User: What surface does this antibody Fv cover on the spore cortex-lytic protein from an Oscillospiraceae bacterium?

Target: MAEQGFITARVFSTDAQLPIEGANVTISQPSQNGTQLLASRLTDRNGNISPIAVDTPDRSESLQAGTPAPFTLVDITVDYPGYERILVENAQVFSGIVTQQNLVLIPLQERPQAWNLTEIFQVSAQNL

Starting Fv: VH: EVQLQQSGPELVKPGASVKVSCKASGYTFTNGFMYWVKQNHGESLEWIAYIIENNDTTFYNQKFQGKATVTLDKSSSTAFMHLNSLTSEDSAVYYCARINTYDIFWGQGTLVTVSA VL: QAVVTQESALTTSPGETVTLTCRSSTGAVTTGHLVNWVQEKPDHLFSGLIGVGNKRLPGVPARFSGSLTGDKAVLTITGAQTEDEAIYFCALQIDDDVVFGGGTKLTVL

This is the structural model for those sequences.
């Protein structure tokens, strides 16, 4: 009988390390027909999602000495407008373990197009 | 043996605060979830909040936002729930409960009575 | 505003098999809802019965079992005994909330 482990996540911005509310955190696995979605959650005002349960092998299936506990692999995606998408591939989930993913979103570059910078330079008195 | 031992009954006046303790023995605060539950007049159960033991992240029932504050003190193996601005509607039995993949344990309950 | 619904009361006899159900207003109950079952005996004595993954907890008699059947969670007592007379609650985690059912009062006559 399968057991369960848990994934929690906290999402914050890199620039002020402030929590990000409303980021979409998804947990998925590969399947025969592409990607199977296990769960999707929005972060709260503290940047947290509630724990997501993930089916895992029974802890007892690795009772040999020196053998690591068996695990399940998942992929984690974080989406939030104005920020680079995060993809964590092959996160390990173990029976009975609550694993927190601390995820730092990086703002998309807000640089103007090159023509915008060129326009500023062409208007600048420094062309003198 | 795992036990959750809660503090004794409280009789308080409206507007006061109360802090309920829940002392854990037989395990350490890791890989579990510590819940707080209100039992209304011996029948219905309402979830108040829970804490993820690994990182102290908390989740609150919106009904109890601003009313309850929950914490863990790992050095004393004790969970706490603070209830503020008490009214007669807060009179109830309050429980701590710990859940993980393998077990569920409940405290014995703490009676809080709010009376003028 | 998820609502978790249980039978308000059931009556059975010693030796009979009884089934208690737990339904969610949000749809089918799945393993992700972290279903658990607890028993309340007189004087507010709460004991866990069935935990995460429908695991029977240590010390719980083998007559108790949990399952997901159709769209609901089910607690089955195979060969009910008089000491099983109690109130049984299920609890689900639905998104960020934990929601208790209203409890089923089981009478064993």
């Amino acid at each position: 009988m399968a057991e369960q482990g848990f994934i929690t996540a906290r999402v914050f911005s890199t620039d002020a390390q402030l929590p990000i509310e409303g980021a979409n955190v998804t947990i998925s696995q590969p399947s025969q027909n592409g990607t199977q979605l296990l769960a999707s959650r929005l972060t709260d005002r503290n940047g947290n999602i509630s724990p997501i349960a993930v089916d895992t092998p029974d802890r007892s299936e690795s009772l040999q000495a020196g053998t690591p506990a068996p695990f399940t692999l998942v992929d984690i995606t974080v989406d939030y407008p104005g920020y680079e998408r995060i993809l964590v591939e092959n996160a390990q989930v173990f029976s009975g373990i609550v694993t927190q993913q601390n995820l730092v979103l990086i703002p998309l570059q807000e640089r103007p197009q090159a023509w915008n910078l060129t326009e500023i330079f062409q208007v600048s008195a420094q062309n003198l | 043996e795992v036990q959750l031992q809660q503090s004794g009954p409280e009789l308080v006046k409206p507007g006061a605060s109360v802090k309920v303790s829940c002392k854990a023995s037989g395990y350490t605060f890791t890989n579990g979830f510590m819940y707080w539950v209100k039992q209304n007049h011996g029948e219905s159960l309402e979830w108040i909040a829970y804490i993820i033991e690994n990182n102290d992240t908390t989740f609150y029932n919106q009904k109890f936002q601003g009313k309850a504050t929950v914490t863990l003190d790992k050095s004393s193996s004790t969970a706490f729930m603070h209830l503020n601005s008490l009214t007669s509607e807060d009179s109830a039995v309050y429980y701590c409960a710990r859940i993980n993949t393998y077990d569920i344990f409940w405290g014995q309950g703490t009676l809080v009575t709010v009376s003028a | 505003q998820a609502v978790v619904t249980q039978e308000s009361a059931l009556t059975t006899s010693p030796g009979e098999t009884v089934t208690l159900t737990c339904r969610s207003s949000t749809g089918a109950v799945t393993t992700g809802h972290l279903v658990n079952w607890v028993q309340e005996k007189p004087d507010h004595l709460f004991s866990g019965l069935i935990g995460v993954g429908n695991k029977r907890l240590p010390g719980v008699p083998a007559r108790f079992s949990g399952s997901l059947t159709g769209d609901k969670a089910v607690l089955t007592i195979t060969g009910a005994q008089t000491e099983d007379e109690a109130i049984y609650f299920c609890a689900l985690q639905i998104d960020d909330d934990v929601v208790f059912g209203g409890g089923t009062k089981l009478t064993v006559l």

Advisor: It covers a patch of strands and loops: the target's N-terminal stretch through Phe6, the segment around Ser50 and Pro51, and Ser95 through Gln100. Numbering is sequential along each chain. All structures and binding effects here are computed, not measured.

User: In the starting design, heavy-chain Asn31 touches target Gly96 and Ile97 and hydrogen-bonds to the Val98 backbone. Heavy-chain Gly32 grazes target Val98, and light-chain Asp95 grazes target Arg41 and Ser50. What's the likely effect of Asn31 to Phe, Gly32 to Lys and Asp95 to Lys?

Advisor: Likely a large loss in binding, with no reliable pose. Phenylalanine cannot replace asparagine's side-chain hydrogen bond, though either lysine could also be responsible.

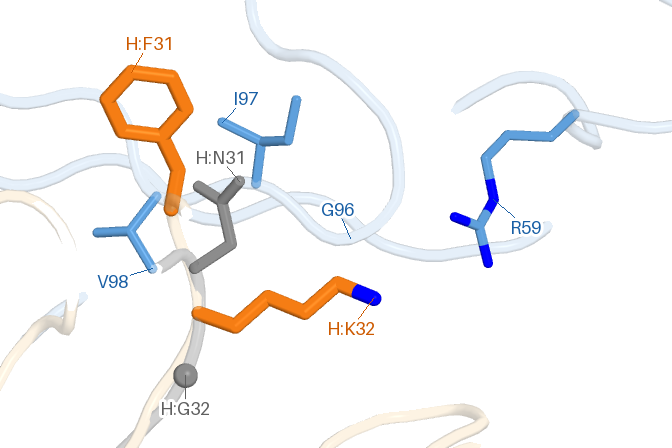
Heavy-chain Asn31 to Phe and Gly32 to Lys near target Gly96, Ile97 and Val98, with old side chains gray, new ones orange and target residues blue. The close-ups each come from a single predicted structure, whose polar contacts are dashed; the description keeps to bonds found in a majority of the models.

User: Heavy-chain Phe33 rests against target Phe6, Pro51 and Val98. Light-chain Gly53 brushes target Gln4, and light-chain Gln93 brushes target Ser50 and Pro51. What's the verdict on Phe33 to Asp, Gly53 to Ser and Gln93 to Glu?

Advisor: Unfavorable: much weaker predicted binding, and no dependable placement. Burying a charge in that hydrophobic cluster is a plausible cause.

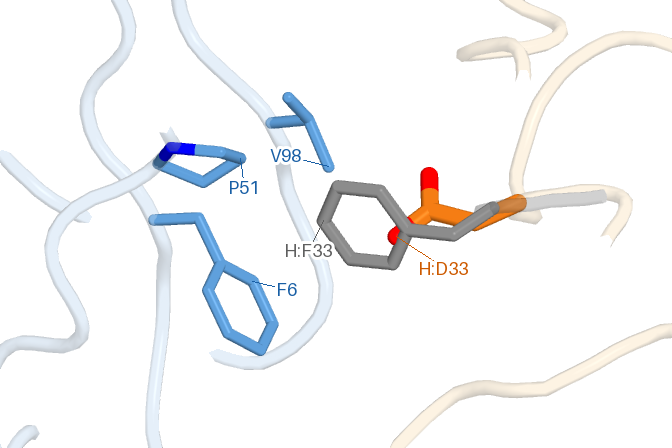
Heavy-chain Phe33 to Asp, overlaid on the earlier pose, with target Phe6, Pro51 and Val98.

User: I'm thinking about heavy-chain Asn31 to Lys and Tyr102 to Thr, plus light-chain Thr31 to Ser. Asn31 bonds to target Val98, Tyr102 touches target Arg59 and hydrogen-bonds to Ser95 and Gly96, and Thr31 has no steady contact. Worth it?

Advisor: Probably not; binding is predicted to fall sharply. The pose is uncertain, perhaps because two anchoring side chains go at once.

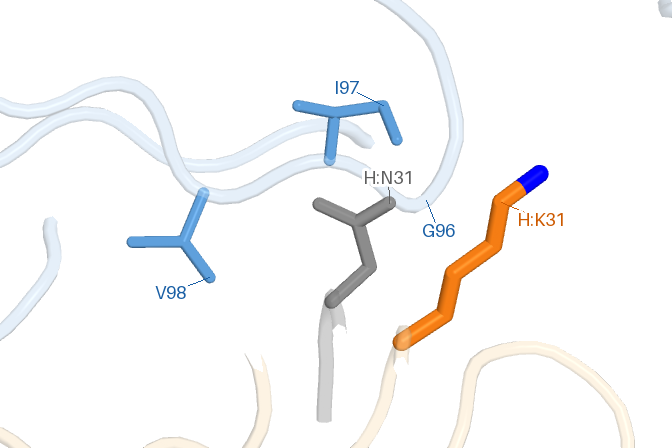
Heavy-chain Asn31 to Lys beside target Gly96, Ile97 and Val98.

User: What's the likely effect of heavy-chain Thr101 to Ala and Tyr102 to Phe, with light-chain Asp96 to Asn? Thr101 touches target Gly96 and bonds to the Gln4 backbone, Tyr102 bonds to target Ser95 and Gly96, and Asp96 to target Ser50.

Advisor: Likely a gain in binding, making this the incumbent. Ala101 makes only glancing contact, while Phe102 lies against target Glu3, Arg59 and Gly96 without tyrosine's hydrogen bonds. Asn96 bonds to both the side chain and backbone of target Ser50, plausibly because an amide can donate as well as accept. Light-chain Gln93 gains bonds to target Ser50 and Pro51, which may help offset light-chain Lys55 losing its salt bridge to target Glu3.

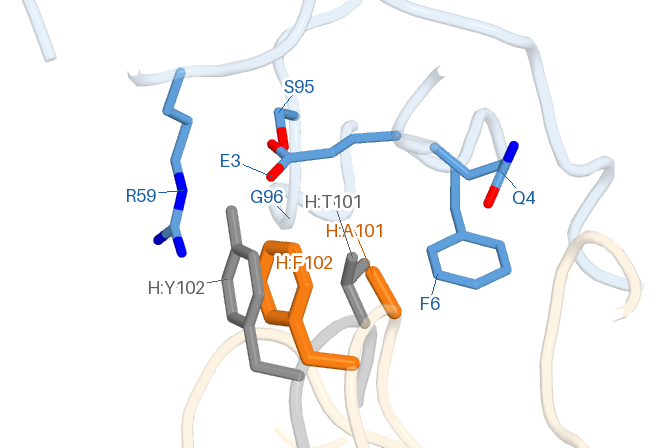
Heavy-chain Tyr102 to Phe and Thr101 to Ala among target Glu3, Gln4, Phe6, Arg59, Ser95 and Gly96.

User: Heavy-chain Thr57 touches target Asn48, light-chain Gly32's backbone bonds to target Arg41, and light-chain Leu34 contacts target Phe6 and Ala53. What's the verdict on Thr57 to Val, Gly32 to Ser and Leu34 to Ile?

Advisor: Favorable: stronger predicted binding, so these substitutions join the incumbent. Val57 keeps target Asn48, Ile34 keeps target Phe6, and Ser32 bonds to the backbones of target Leu38 and Ala53. Heavy-chain Ala101 settles against target Phe6, while heavy-chain Ile52 leaves target Thr8. Serine's bonds may steady its loop, but no substitution is isolated.

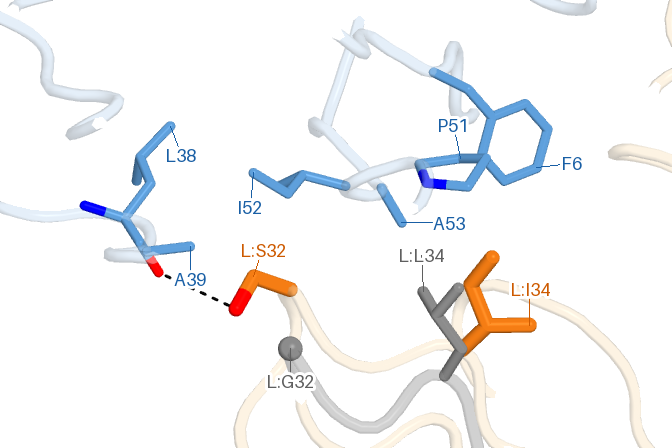
Light-chain Leu34 to Ile and Gly32 to Ser near target Phe6, Leu38 and Ala53.

User: How about light-chain Val29 to Ile, Lys55 to Arg and Asp97 to Ala? Only Lys55 has a steady contact, with target Met1. Worth it?

Advisor: Not for binding; no real change is expected, and the incumbent stays. Arg55 forms a salt bridge with target Glu3, perhaps too exposed to matter. The other two stay off the interface.

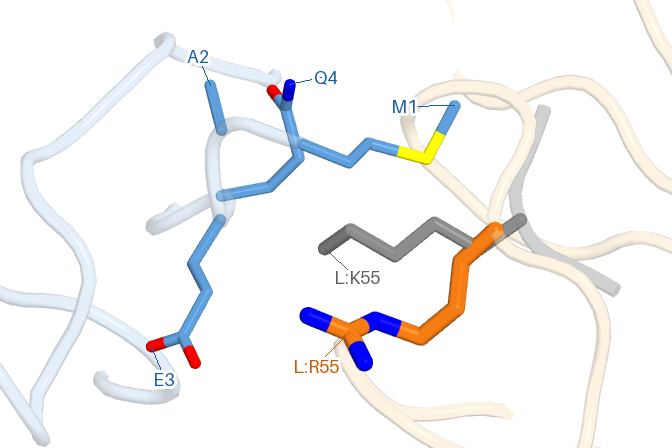
Light-chain Lys55 to Arg beside target Met1 and Glu3.

User: What's the likely effect of heavy-chain Asn31 to Val and Phe33 to Tyr, with light-chain Lys55 to Trp? The originals meet target Val98, the Phe6 cluster and Met1, respectively.

Advisor: Likely a large loss, without a trustworthy pose. Valine has no hydrogen-bonding side chain, and tyrosine's hydroxyl may crowd the cluster.

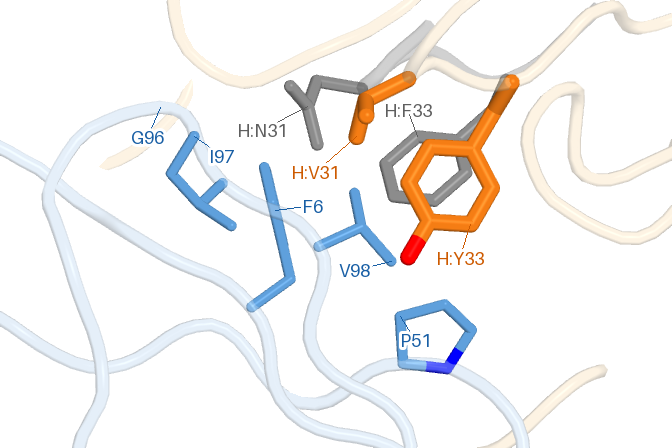
Heavy-chain Asn31 to Val and Phe33 to Tyr, overlaid on the earlier pose, with target Phe6, Pro51 and Val98.

User: Heavy-chain Ile52 touches target Pro51, heavy-chain Asn55 bonds to target Gln100, and heavy-chain Ala101 touches target Phe6. What's the verdict on Ile52 to Leu, Asn55 to Asp and Ala101 to Gln?

Advisor: Unfavorable: much weaker predicted binding. Leu52 and Asp55 keep their partners, Gln101 trades target Phe6 for Glu3, Gln4 and Gly96, and light-chain Thr31 gains a backbone bond to target Gln4. Glutamine may be too bulky, but the contacts don't clearly explain the drop.

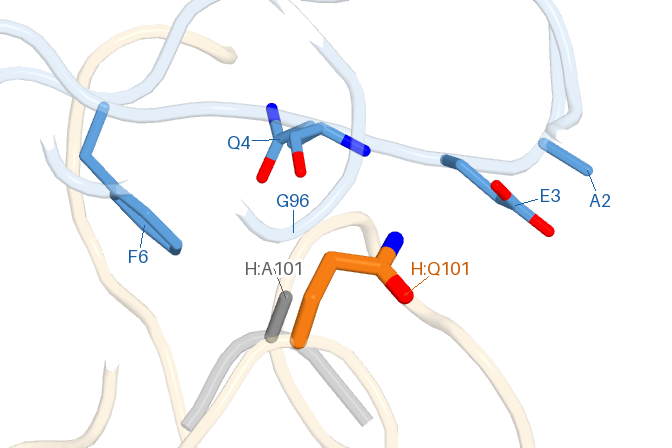
Heavy-chain Ala101 to Gln near target Glu3, Gln4, Phe6 and Gly96.

User: I'm considering heavy-chain Phe33 to Tyr and Phe59 to Ile, with light-chain Asn96 to Val. Phe33 sits in the hydrophobic cluster, Phe59 covers target Asn48 through Ser50, and Asn96 bonds to target Leu42 and Ser50. Worth it?

Advisor: Probably not; a steep fall is predicted, and no convincing pose emerges. Losing asparagine's amide could suffice, as could altering either ring.

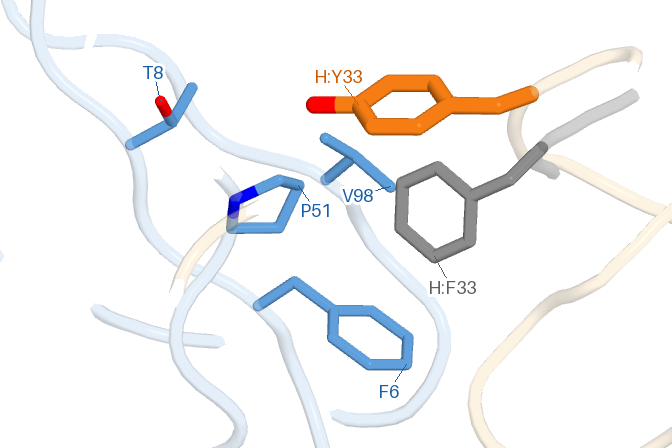
Heavy-chain Phe33 to Tyr, overlaid on the earlier pose, with target Phe6, Thr8, Pro51 and Val98.

User: Heavy-chain Tyr50 touches target Pro51, light-chain Val52 touches target Gln4 and Phe6, and light-chain Lys55 touches target Met1. What's the likely effect of Tyr50 to Gln, Val52 to Leu and Lys55 to Phe?

Advisor: Likely a large loss, with the placement unresolved. Aromatic rings pack well against proline, so removing Tyr50 is one suspect; crowding by leucine is another.

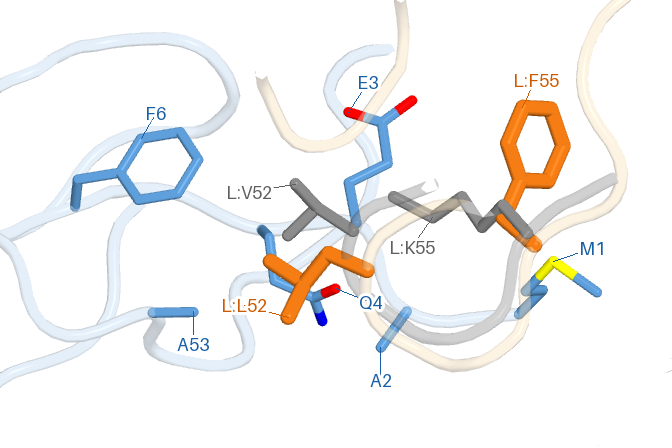
Light-chain Val52 to Leu and Lys55 to Phe, overlaid on the earlier pose, with target Met1, Gln4 and Phe6.

User: What's the verdict on heavy-chain Met34 to Ile and Asn100 to Thr, with light-chain Lys55 to Arg? Met34 has no steady contact, Asn100 skims target Phe6, and Lys55 touches target Met1.

Advisor: Indifferent: no real predicted change, so the incumbent stands. Ile34 and Thr100 remain peripheral, and Arg55 again pairs with target Glu3 to no apparent benefit.

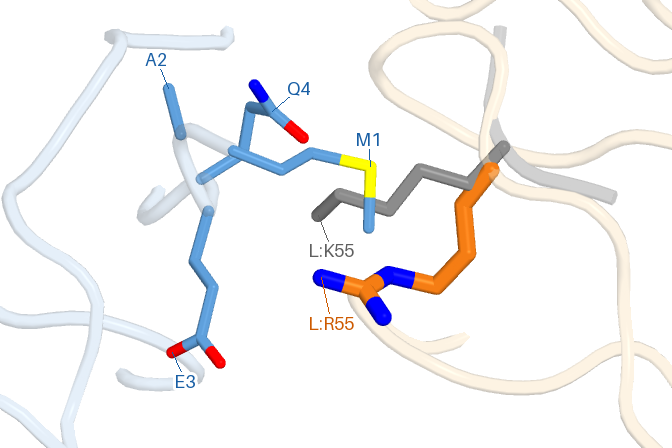
Light-chain Lys55 to Arg near target Met1 through Gln4.

User: Heavy-chain Phe59 covers target Asn48 through Ser50, heavy-chain Phe102 touches target Arg59 and Gly96, and light-chain Gly53 brushes target Gln4. Are Phe59 to Tyr, Phe102 to Asn and Gly53 to Ala worth it?

Advisor: Probably not; binding is predicted to fall sharply. Tyr59 bonds to target Ile49's backbone and Ala53 to target Gln4, but Asn102 holds no steady contact. Light-chain Gln93 and Asn96 lose bonds to target Ser50 and Leu42, respectively. These losses probably outweigh the additions.

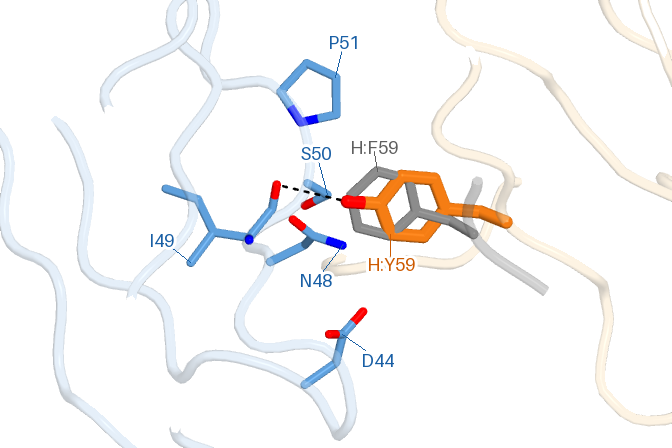
Heavy-chain Phe59 to Tyr beside target Asn48, Ile49 and Ser50.

User: What's the likely effect of heavy-chain Phe33 to Ile, with light-chain Gly53 to Ser and Asp95 to Ala? Phe33 fills the cluster, Gly53 brushes target Gln4, and Asp95's backbone bonds to target Arg41 and Ser50.

Advisor: Likely a large loss, with no credible pose. Isoleucine is hydrophobic but may not span the cluster as a ring does.

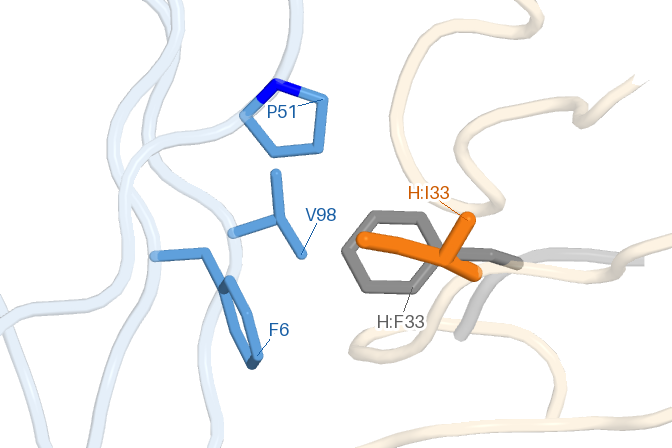
Heavy-chain Phe33 to Ile with target Phe6, Pro51 and Val98.

User: What's the verdict on heavy-chain Phe33 to Lys, with light-chain Gly53 to Met and Lys55 to Gly? The originals meet the target's Phe6 cluster, Gln4 and Met1, respectively.

Advisor: Unfavorable: much weaker predicted binding, and the pose is doubtful. Lysine probably suits the nonpolar cluster poorly, and methionine may not fit glycine's space.

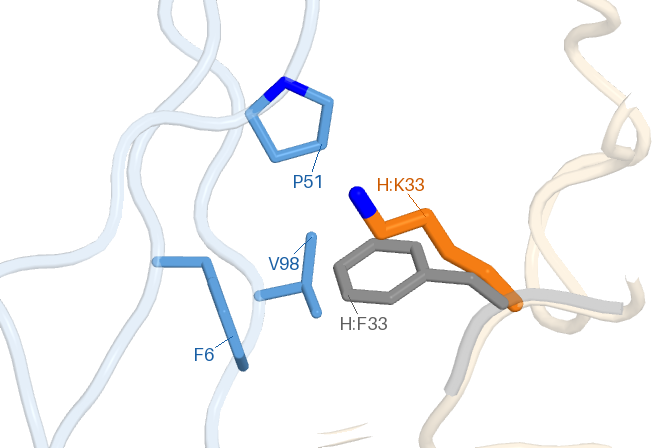
Heavy-chain Phe33 to Lys, overlaid on the earlier pose, with target Phe6, Pro51 and Val98.

User: Which design is best overall, and what does this target want?

Advisor: The incumbent carries heavy-chain Val57, Ala101 and Phe102 with light-chain Ser32, Ile34 and Asn96. It is predicted to bind far better than the start, with a confidently modelled interface.

Final Fv: VH: EVQLQQSGPELVKPGASVKVSCKASGYTFTNGFMYWVKQNHGESLEWIAYIIENNDVTFYNQKFQGKATVTLDKSSSTAFMHLNSLTSEDSAVYYCARINAFDIFWGQGTLVTVSA VL: QAVVTQESALTTSPGETVTLTCRSSTGAVTTSHIVNWVQEKPDHLFSGLIGVGNKRLPGVPARFSGSLTGDKAVLTITGAQTEDEAIYFCALQIDNDVVFGGGTKLTVL

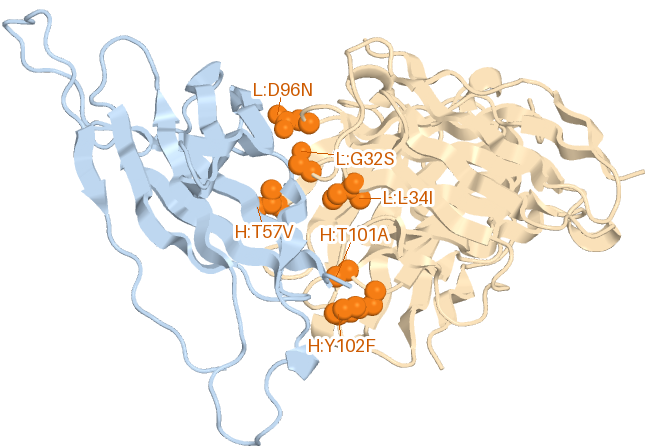
The whole final complex, target pale blue and binder pale orange, with side chains that differ from the start as orange spheres.

The predictions favor nonpolar packing around target Phe6, Pro51 and Val98: rings at heavy-chain 33 and 50, a small residue at heavy-chain 101, and branched side chains at heavy-chain 52 and light-chain 34 and 52. Heavy-chain Phe59 and Phe102 cover the flanks. Neutral polar groups supply hydrogen bonds: heavy-chain Asn31 and Asn55 to target Val98 and Gln100, light-chain Gln93 and Asn96 around target Ser50, and light-chain Ser32 to target Leu38.

They disfavor replacing heavy-chain Asn31 or Phe33, removing the ring at heavy-chain 102, or enlarging light-chain Gly53, although each of those substitutions comes with others that may share the blame. A salt bridge to target Glu3 brings no evident predicted gain.